Engineer: The target is a cyclase from Chloroflexota, possibly just one domain of it: MIHLHIEHGVGNYDAWKAAFDSDPAGRQKSGVRRYRILRPVDNPSTVIIDLEFDRLDQAEALLAAMQQVWKGIGGMFVNPPQWQIAEIMETREY

The starting nanobody, numbered sequentially along the chain, is: QVQLQESGGGLVQAGGSLRLSCAASGRTDSINFVGWFRQAPGKEREFVATVFLRTDKTVYADFVKGRFTLSRDNAKNMVYLQMNSLKPEDTAVYYCGALARFEDDDIIIVYLYWGQGTQVTVSS

Folding the sequences together gives this model.
Amino acid sequence: MIHLHIEHGVGNYDAWKAAFDSDPAGRQKSGVRRYRILRPVDNPSTVIIDLEFDRLDQAEALLAAMQQVWKGIGGMFVNPPQWQIAEIMETREY
Amino acid sequence: QVQLQESGGGLVQAGGSLRLSCAASGRTDSINFVGWFRQAPGKEREFVATVFLRTDKTVYADFVKGRFTLSRDNAKNMVYLQMNSLKPEDTAVYYCGALARFEDDDIIIVYLYWGQGTQVTVSS
């Protein structure tokens, strides 16, 4: 199970959310199992996007498409996106 | 391929109005969003207003504050920006930008297209 973590600042959350919901990178067809949109409690201008995939190649393909989208709409970001791909080693629910 | 052609720029006094037009042609069925961006000399290009064609939602940058209205004519593949209550700080080159998404053999390819730009100058 693969996790893609993305974070960036937004000046206008509603504008960014409209872009995200339009799915320009093709998230819906890229094998995303689930995603979460988070806001740090101590930095409400930051958006965190966490996505899960079965395979690394799926996460890499979506990230490449997202990077093309970011070249076009980078003016919506207060700071450039940062990202990390990780393997999920353990999940536990209590 | 998508081609974009802006028009409607010009010189206007503060408080005045202009209407920008963007004509889209080519593979217009592949456009996911289209909108307006602006760039003043020595500054970065900034988002002004965008419509997302699959959801029909329009979003505006905060500095617009209700002064600009984006509209479109789907039959003519036209997008308009009505700019009212113009201020000297609105002086910039205004670009129409469109993001297109293409699917080719399970590969998703995304391209961003720009028009040539149209100058808007607001004198005080």
């Amino acid at each position: 199970m693969i996790h893609l973590h993305i974070e960036h600042g937004v000046g206008n959350y509603d504008a960014w959310k409209a872009a995200f919901d339009s799915d320009p990178a093709g998230r819906q067809k890229s094998g995303v199992r689930r995603y979460r949109i988070l806001r740090p409690v101590d930095n409400p201008s930051t958006v965190i996007i966490d996505l899960e995939f079965d395979r690394l190649d799926q996460a890499e393909a979506l990230l490449a498409a997202m990077q093309q989208v970011w070249k076009g709409i980078g003016g919506m970001f207060v700071n450039p996106p940062q990202w990390q791909i990780a393997e999920i080693m353990e999940t536990r629910e209590y | 391929q998508v081609q974009l052609q802006e028009s409607g720029g010009g010189l206007v006094q503060a408080g005045g109005s202009l209407r920008l037009s963007c004509a889209a042609s080519g593979r217009t069925d592949s456009i996911n969003f289209v909108g307006w961006f602006r760039q003043a000399p020595g500054k970065e290009r900034e988002f002004v207003a965008t419509v997302f064609l699959r959801t029909d939602k329009t979003v505006y940058a905060d500095f617009v504050k209700g002064r600009f209205t984006l509209s479109r004519d789907n039959a003519k593949n036209m997008v308009y920006l009505q700019m009212n209550s113009l201020k000297p700080e609105d002086t910039a080159v205004y670009y129409c930008g469109a993001l297109a998404r293409f699917e080719d053999d399970d590969i998703i390819i995304v391209y961003l297209y720009w028009g040539q730009g149209t100058q808007v100058t607001v004198s005080s």

Analyst: Every structure and every effect on binding here is a computed prediction, not a measurement.

Engineer: Does I108V, in the binder's CDR3, leave binding intact?

Analyst: Yes, predicted binding is essentially untouched. Ile108 rests against the target's Gly26 and Lys29, while the shorter valine reaches only Lys29. The binder's Asp105 gains a backbone hydrogen bond to Lys29 and its Arg101 loses one to Pro24, changes that may offset each other. The starting design remains the incumbent.

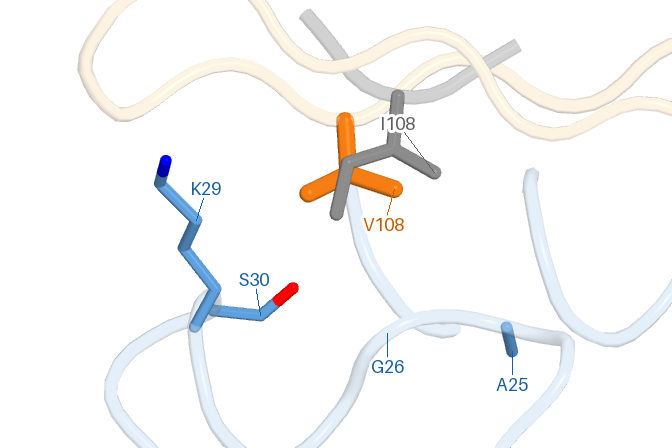
I108V near the target's Gly26 and Lys29, with the old side chain gray, the new one orange and target residues blue. Dashes in these pictures mark polar contacts in a single prediction; the text counts only contacts that most of the models share.

Engineer: How does V59Y, in CDR2, fare against the incumbent?

Analyst: It is predicted to fare far worse. Val59 sits against the target's helical Ala15, and with tyrosine there is no reliable docking arrangement. The ring may be too large for such a close fit.

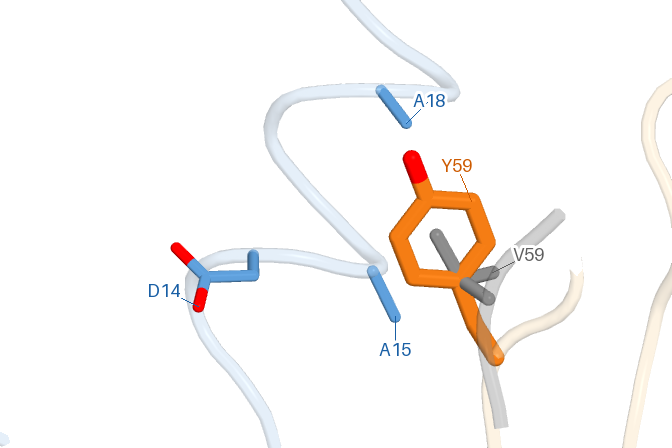
V59Y beside the target's Asp14, Ala15 and Ala18.

Engineer: How does V110F, in CDR3, stack up?

Analyst: Far behind on predicted binding. Val110 lies against the target's Gln68, also in a helix. The candidate has no trustworthy pose to inspect, but phenylalanine plausibly crowds that helix.

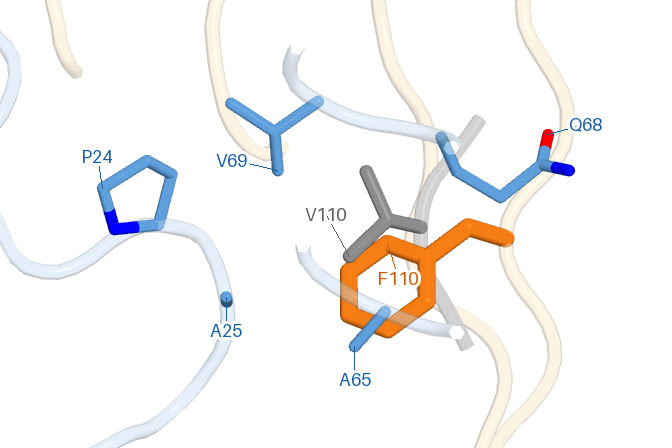
V110F near the target's Ala65, Gln68 and Val69.

Engineer: Does binding survive I108P?

Analyst: Yes, it is predicted to be about the same. Proline gives up isoleucine's contacts with Gly26 and Lys29 and only grazes the target's Ala25, Ser30 and Ala65. Together with the valine result, this suggests that packing at 108 contributes little.

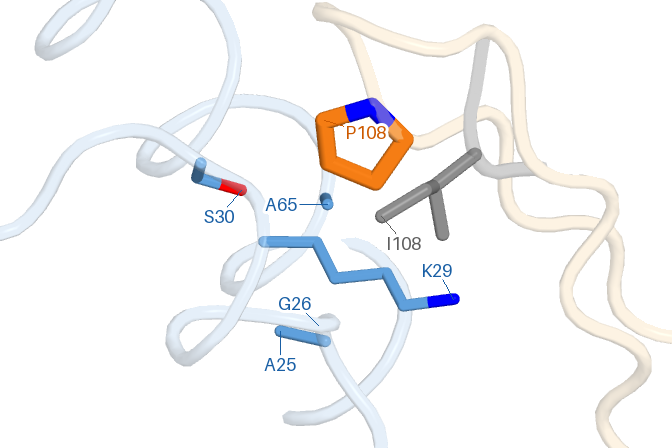
I108P with the target's Ala25, Gly26, Lys29, Ser30 and Ala65.

Engineer: How does V59E fare?

Analyst: Far worse in the prediction, with no dependable pose. Glutamate replaces the nonpolar contact on Ala15 with a negative charge near the target's Asp14. Both replacements are longer and more polar than valine, so this spot probably suits a compact hydrophobic residue.

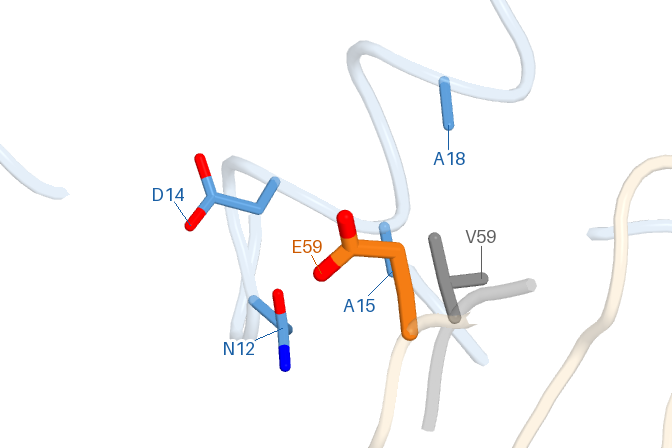
V59E near the target's Asn12, Asp14 and Ala15.

Engineer: Where does F33K, in CDR1, stand against the incumbent?

Analyst: Far behind, as modelled. Phe33 contacts the target's Ile73, and the lysine candidate finds no convincing placement. Burying a charge against a hydrophobic side chain is costly, which is a likely cause.

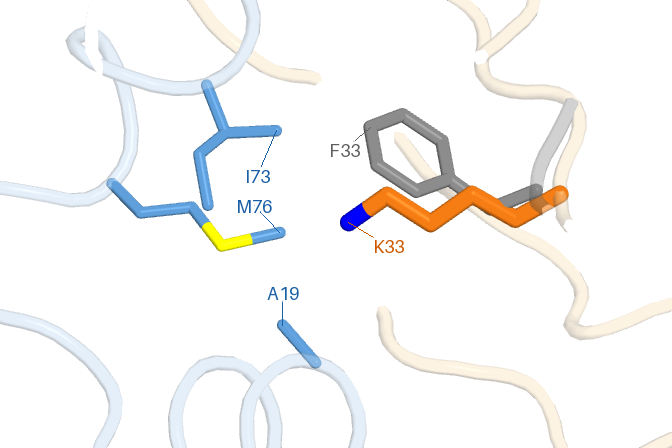
F33K laid onto the earlier design's pose, near the target's Ala19, Ile73 and Met76.

Engineer: Does R101Q, in CDR3, leave binding intact?

Analyst: Yes, and it improves predicted binding. Arg101 hydrogen-bonds to the backbone of the target's Asp23 and Pro24 and touches Gly26. Glutamine keeps those bonds and leans on Pro24 instead. Elsewhere, the binder's Phe52 reaches Ile73, its Val110 reaches Ala25, and its Arg54 forms a salt bridge with Asp23. A shorter, neutral donor may let the surfaces settle together. This candidate becomes the incumbent.

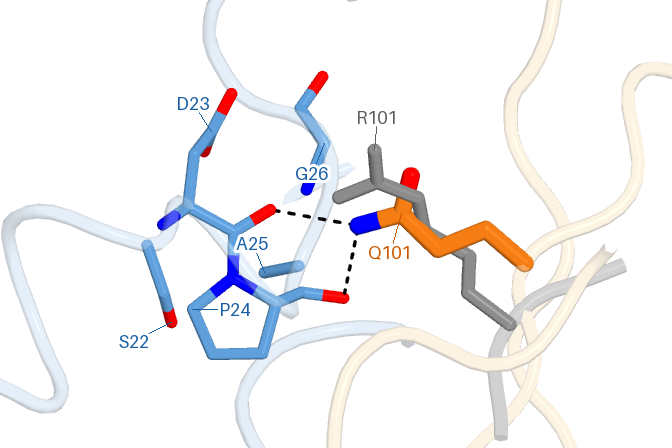
R101Q beside the target's Asp23, Pro24 and Gly26.

Engineer: How does L112F, also in CDR3, fare?

Analyst: About equally, by prediction. Like leucine, phenylalanine lies against the target's Lys71 and Gly72, and it adds a backbone hydrogen bond to Gln68. The ring fits without evident benefit, so Leu112 stays.

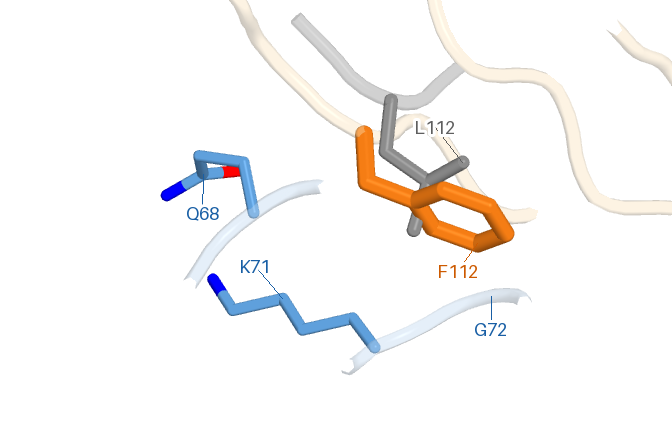
L112F with the target's Gln68, Lys71 and Gly72.

Engineer: How does F52N, in CDR2, stack up?

Analyst: Behind the incumbent on predicted binding. Phe52 covers the target's Ala19, Ser22 and Ile73, whereas asparagine offers only a hydrogen bond to Ser22. The Arg54 salt bridge also goes, as do contacts from the binder's Asn32 and Thr55 to Ser22. Its Phe33 and Leu99 gain contacts, but apparently too little to replace the ring's broad nonpolar surface.

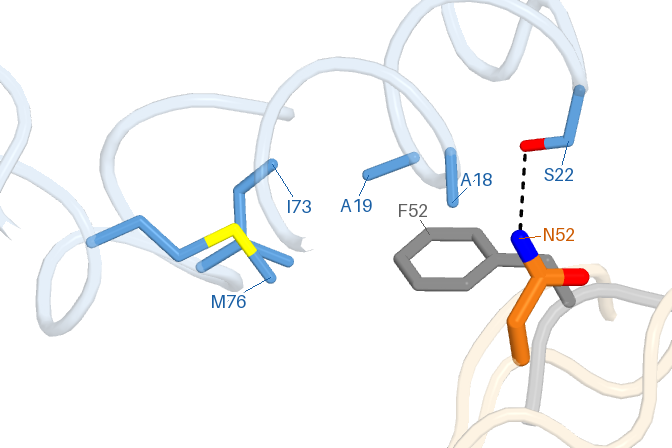
F52N near the target's Ala19, Ser22 and Ile73.

Engineer: Does binding hold up under N32D+F52I+L99P+L112N, which spans all three CDRs?

Analyst: No, predicted binding is severely impaired, and the pose shifts. In CDR1, Asn32 hydrogen-bonds to the target's Ser22 and contacts Pro24, but aspartate only brushes that stretch. Ile52 touches Ala18 and Ser22, losing Ala19 and Ile73. In CDR3, Leu99 meets Pro24 and Val69, while proline hardly reaches Pro24. Asn112 keeps Gly72 and bonds to the Gln68 backbone. The Arg54 salt bridge disappears too. No single mutation can be blamed.

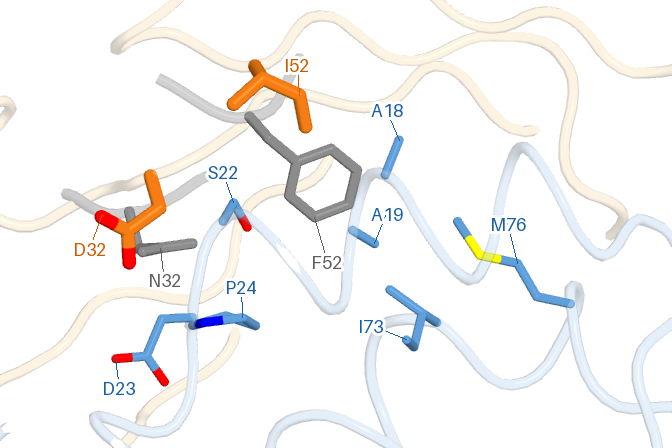
F52I and N32D near the target's Ala18, Ala19, Ser22, Asp23 and Pro24.

Engineer: How does F33M fare?

Analyst: It is predicted to fare about equally. In the incumbent, Phe33 contacts the target's Pro24 and Ile73. Methionine just skims Ile73, and the binder's Asn32, Phe52 and Leu99 also lose contacts, so the contacts don't explain the tie. Given the lysine result, staying nonpolar may matter more here than being aromatic. Phe33 is kept.

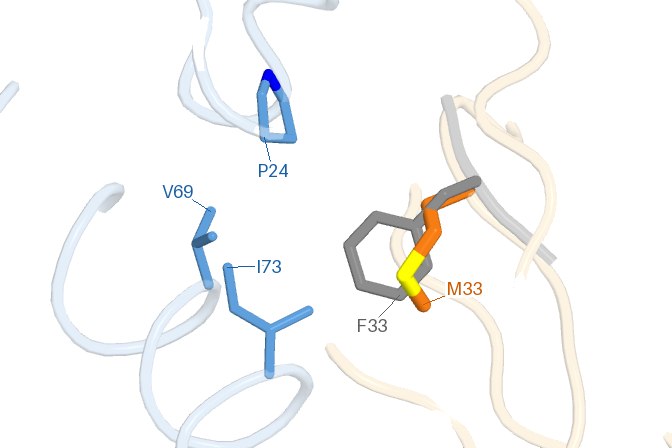
F33M with the target's Pro24, Val69 and Ile73.

Engineer: How does L112T compare?

Analyst: Far ahead on predicted binding. Leucine rests on the target's Lys71 and Gly72, while threonine sits against Gly72 and Ile73 and hydrogen-bonds to the Ile73 backbone. The pose shifts: the binder's Phe33 trades Pro24 for Phe77, its framework Phe37 moves from Gly72 to Ile73 and Met76, and its Phe47 leaves Met76. A small side chain with a hydroxyl may let these hydrophobic surfaces meet more closely. This is the new incumbent.

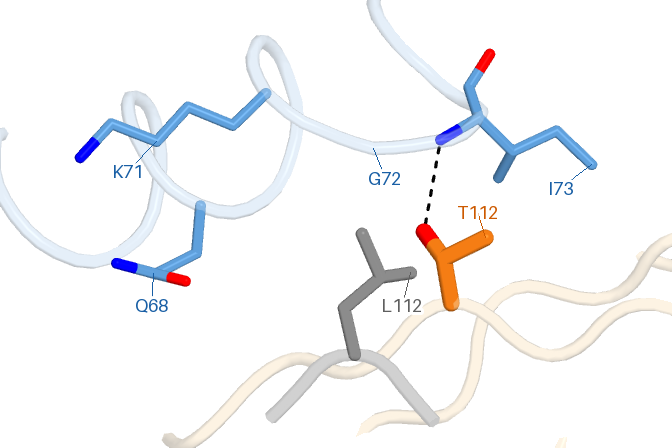
L112T beside the target's Lys71, Gly72 and Ile73.

Engineer: Does F33W+F52R+R54T+V110A leave binding intact?

Analyst: No, predicted binding is badly impaired, and the binder docks differently. Trp33 keeps the target's Ile73 but swaps Phe77 for Gly75. Position 52 abandons Ala18, Ala19 and Ser22, with arginine bonding to the Gly72 backbone. In CDR2, Thr54 has no lasting contact where arginine bonded to the backbone of Ser22 and Asp23. Ala110 loses Gln68 and Val69 and merely grazes Pro80. Much of the original grip is gone, but the mutations' shares cannot be separated.

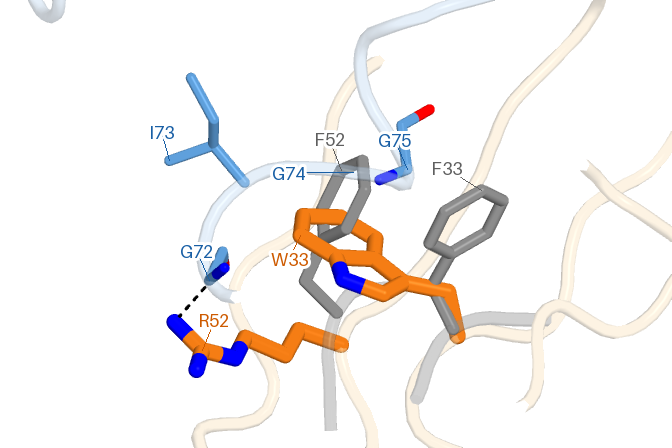
F33W and F52R near the target's Gly72, Ile73 and Gly75, with the old binder laid onto the new pose.

Engineer: How does E103D, in CDR3, fare?

Analyst: About equally in the prediction. Both acids form a salt bridge with the target's Lys29, whose flexible side chain can presumably accommodate either length. The incumbent stays.

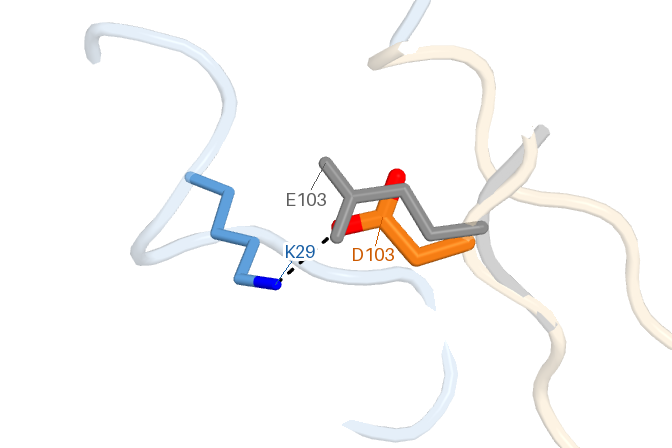
E103D beside the target's Lys29.

Engineer: And how does I107Y, in the same loop, stack up?

Analyst: Predicted binding is roughly level. Neither residue keeps in contact with the target, although the binder's Glu103 now also nestles against Lys29. Position 107 seems to lie outside the interface, and the mutation is not adopted.

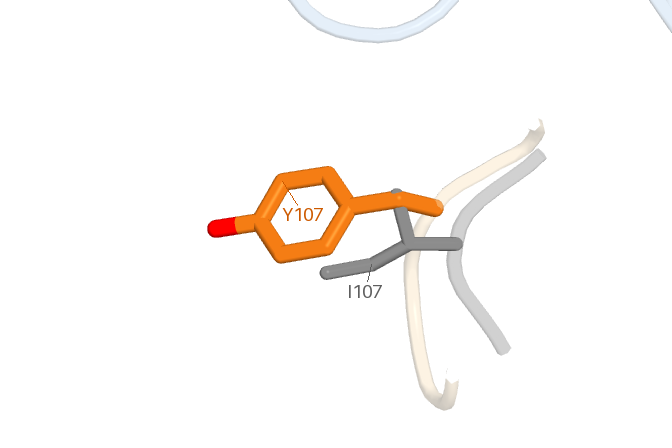
I107Y, with no target residue close enough to be drawn.

Engineer: Does T55V+E103D+I107Y+V110P preserve binding?

Analyst: Yes, and predicted binding improves. In CDR2, Val55 settles against the target's Asp21, which threonine only brushed. Asp103 keeps the Lys29 salt bridge and adds packing, and Tyr107 skims that lysine. Pro110 retains Gln68 and Val69 and adds Ala65. The binder's Phe37 and Phe52 reach Phe77, and Phe52 also gains Ala15, though several contacts with Ser22 are lost.

E103D and I107Y were each neutral alone, which points toward T55V, V110P or a joint effect, without isolating any. All four carry forward into the new incumbent.

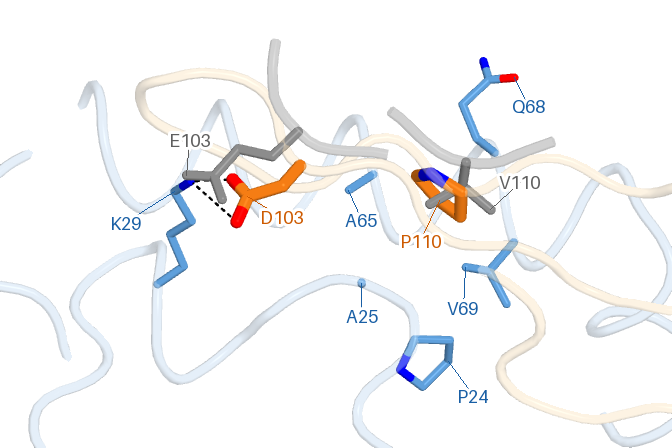
V110P and E103D with the target's Lys29, Ala65, Gln68 and Val69.

Engineer: How does D103N fare?

Analyst: About equally, as computed. The amide replaces the salt bridge to the target's Lys29 with a hydrogen bond, so the charge appears dispensable. Asp103 stays.

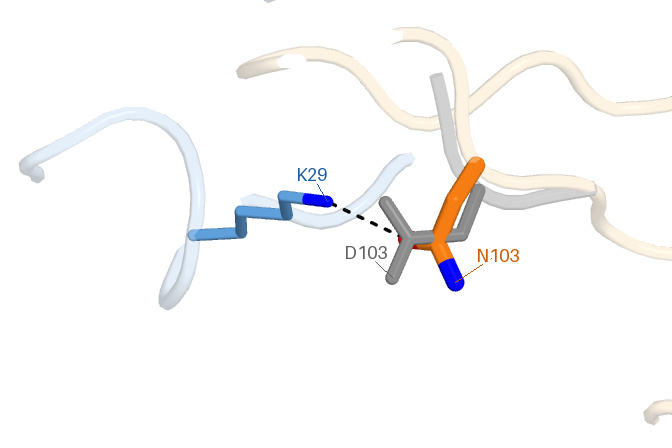
D103N beside the target's Lys29.

Engineer: Where does D103S stand?

Analyst: Roughly level on predicted binding. Serine also hydrogen-bonds to Lys29, and the binder's Gln101 gains contact with the target's Pro24. Even a small polar partner seems sufficient for this lysine. The incumbent is unchanged.

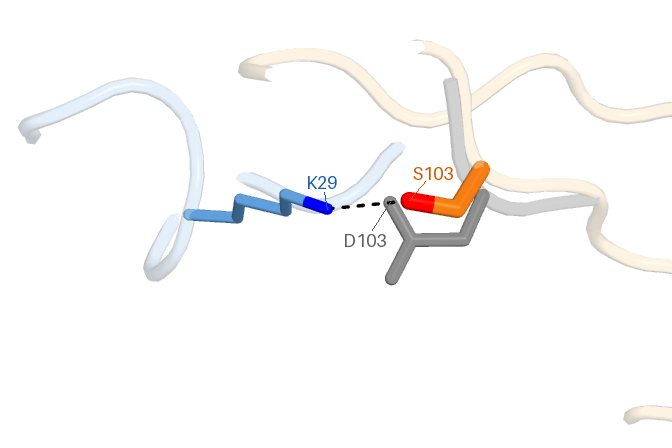
D103S beside the target's Lys29.

Engineer: Does F52L leave binding intact?

Analyst: No, it impairs predicted binding. Phe52 spans the target's Ala15, Ala18, Ala19 and Phe77, while leucine reaches only Ala18 and Ala19. The binder's Phe33 moves from Ile73 and Phe77 toward Ala19 and Pro24, and its Phe37 also loses Phe77. Since both asparagine and leucine fall short, the ring's size and shape probably matter beyond hydrophobicity alone.

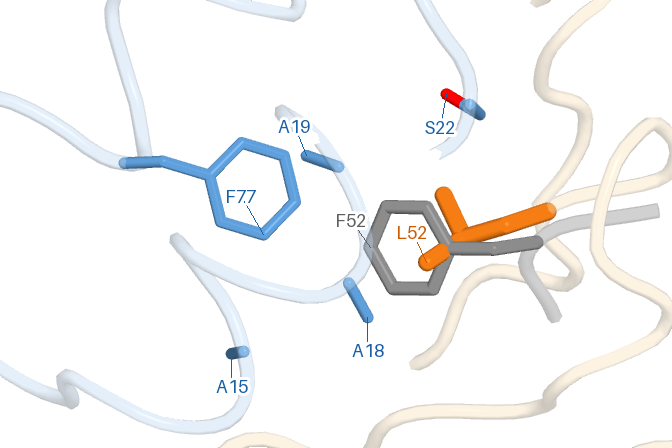
F52L near the target's Ala15, Ala18, Ala19 and Phe77.

Engineer: Which design is best overall?

Analyst: The one carrying T55V+R101Q+E103D+I107Y+V110P+L112T, which has a confidently modelled interface and is predicted to bind far better than the start: QVQLQESGGGLVQAGGSLRLSCAASGRTDSINFVGWFRQAPGKEREFVATVFLRVDKTVYADFVKGRFTLSRDNAKNMVYLQMNSLKPEDTAVYYCGALAQFDDDDYIIPYTYWGQGTQVTVSS

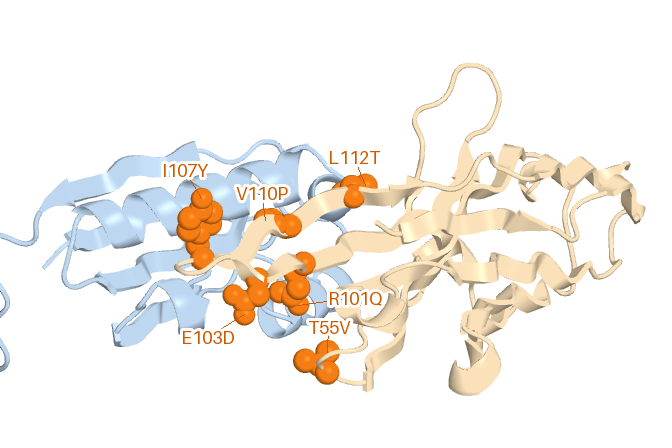
The whole final complex, with the target pale blue, the binder pale orange and side chains that differ from the start as orange spheres.

Engineer: What does this target want from a binder?

Analyst: The predictions favor hydrophobic coverage of the target's Ile73, Met76 and Phe77 and its helical alanines 15, 18 and 19. The binder's Phe33, Phe52 and framework Phe37 and Phe47 supply much of it, with Leu99 bridging Pro24, Val69 and Ile73. Position 52 does best as phenylalanine, and 33 as a nonpolar residue.

Around that core, they favor modest side chains: threonine at 112 bonding to the Ile73 backbone, glutamine at 101 bonding to the backbone of Asp23 and Pro24, valine at 59, and valine or proline at 110. Position 103 accepts acidic or neutral polar partners for Lys29, while 107 and 108 look tolerant.

They disfavor bulky rings at 59 or 110, an acid at 59, lysine at 33, and giving up the ring at 52.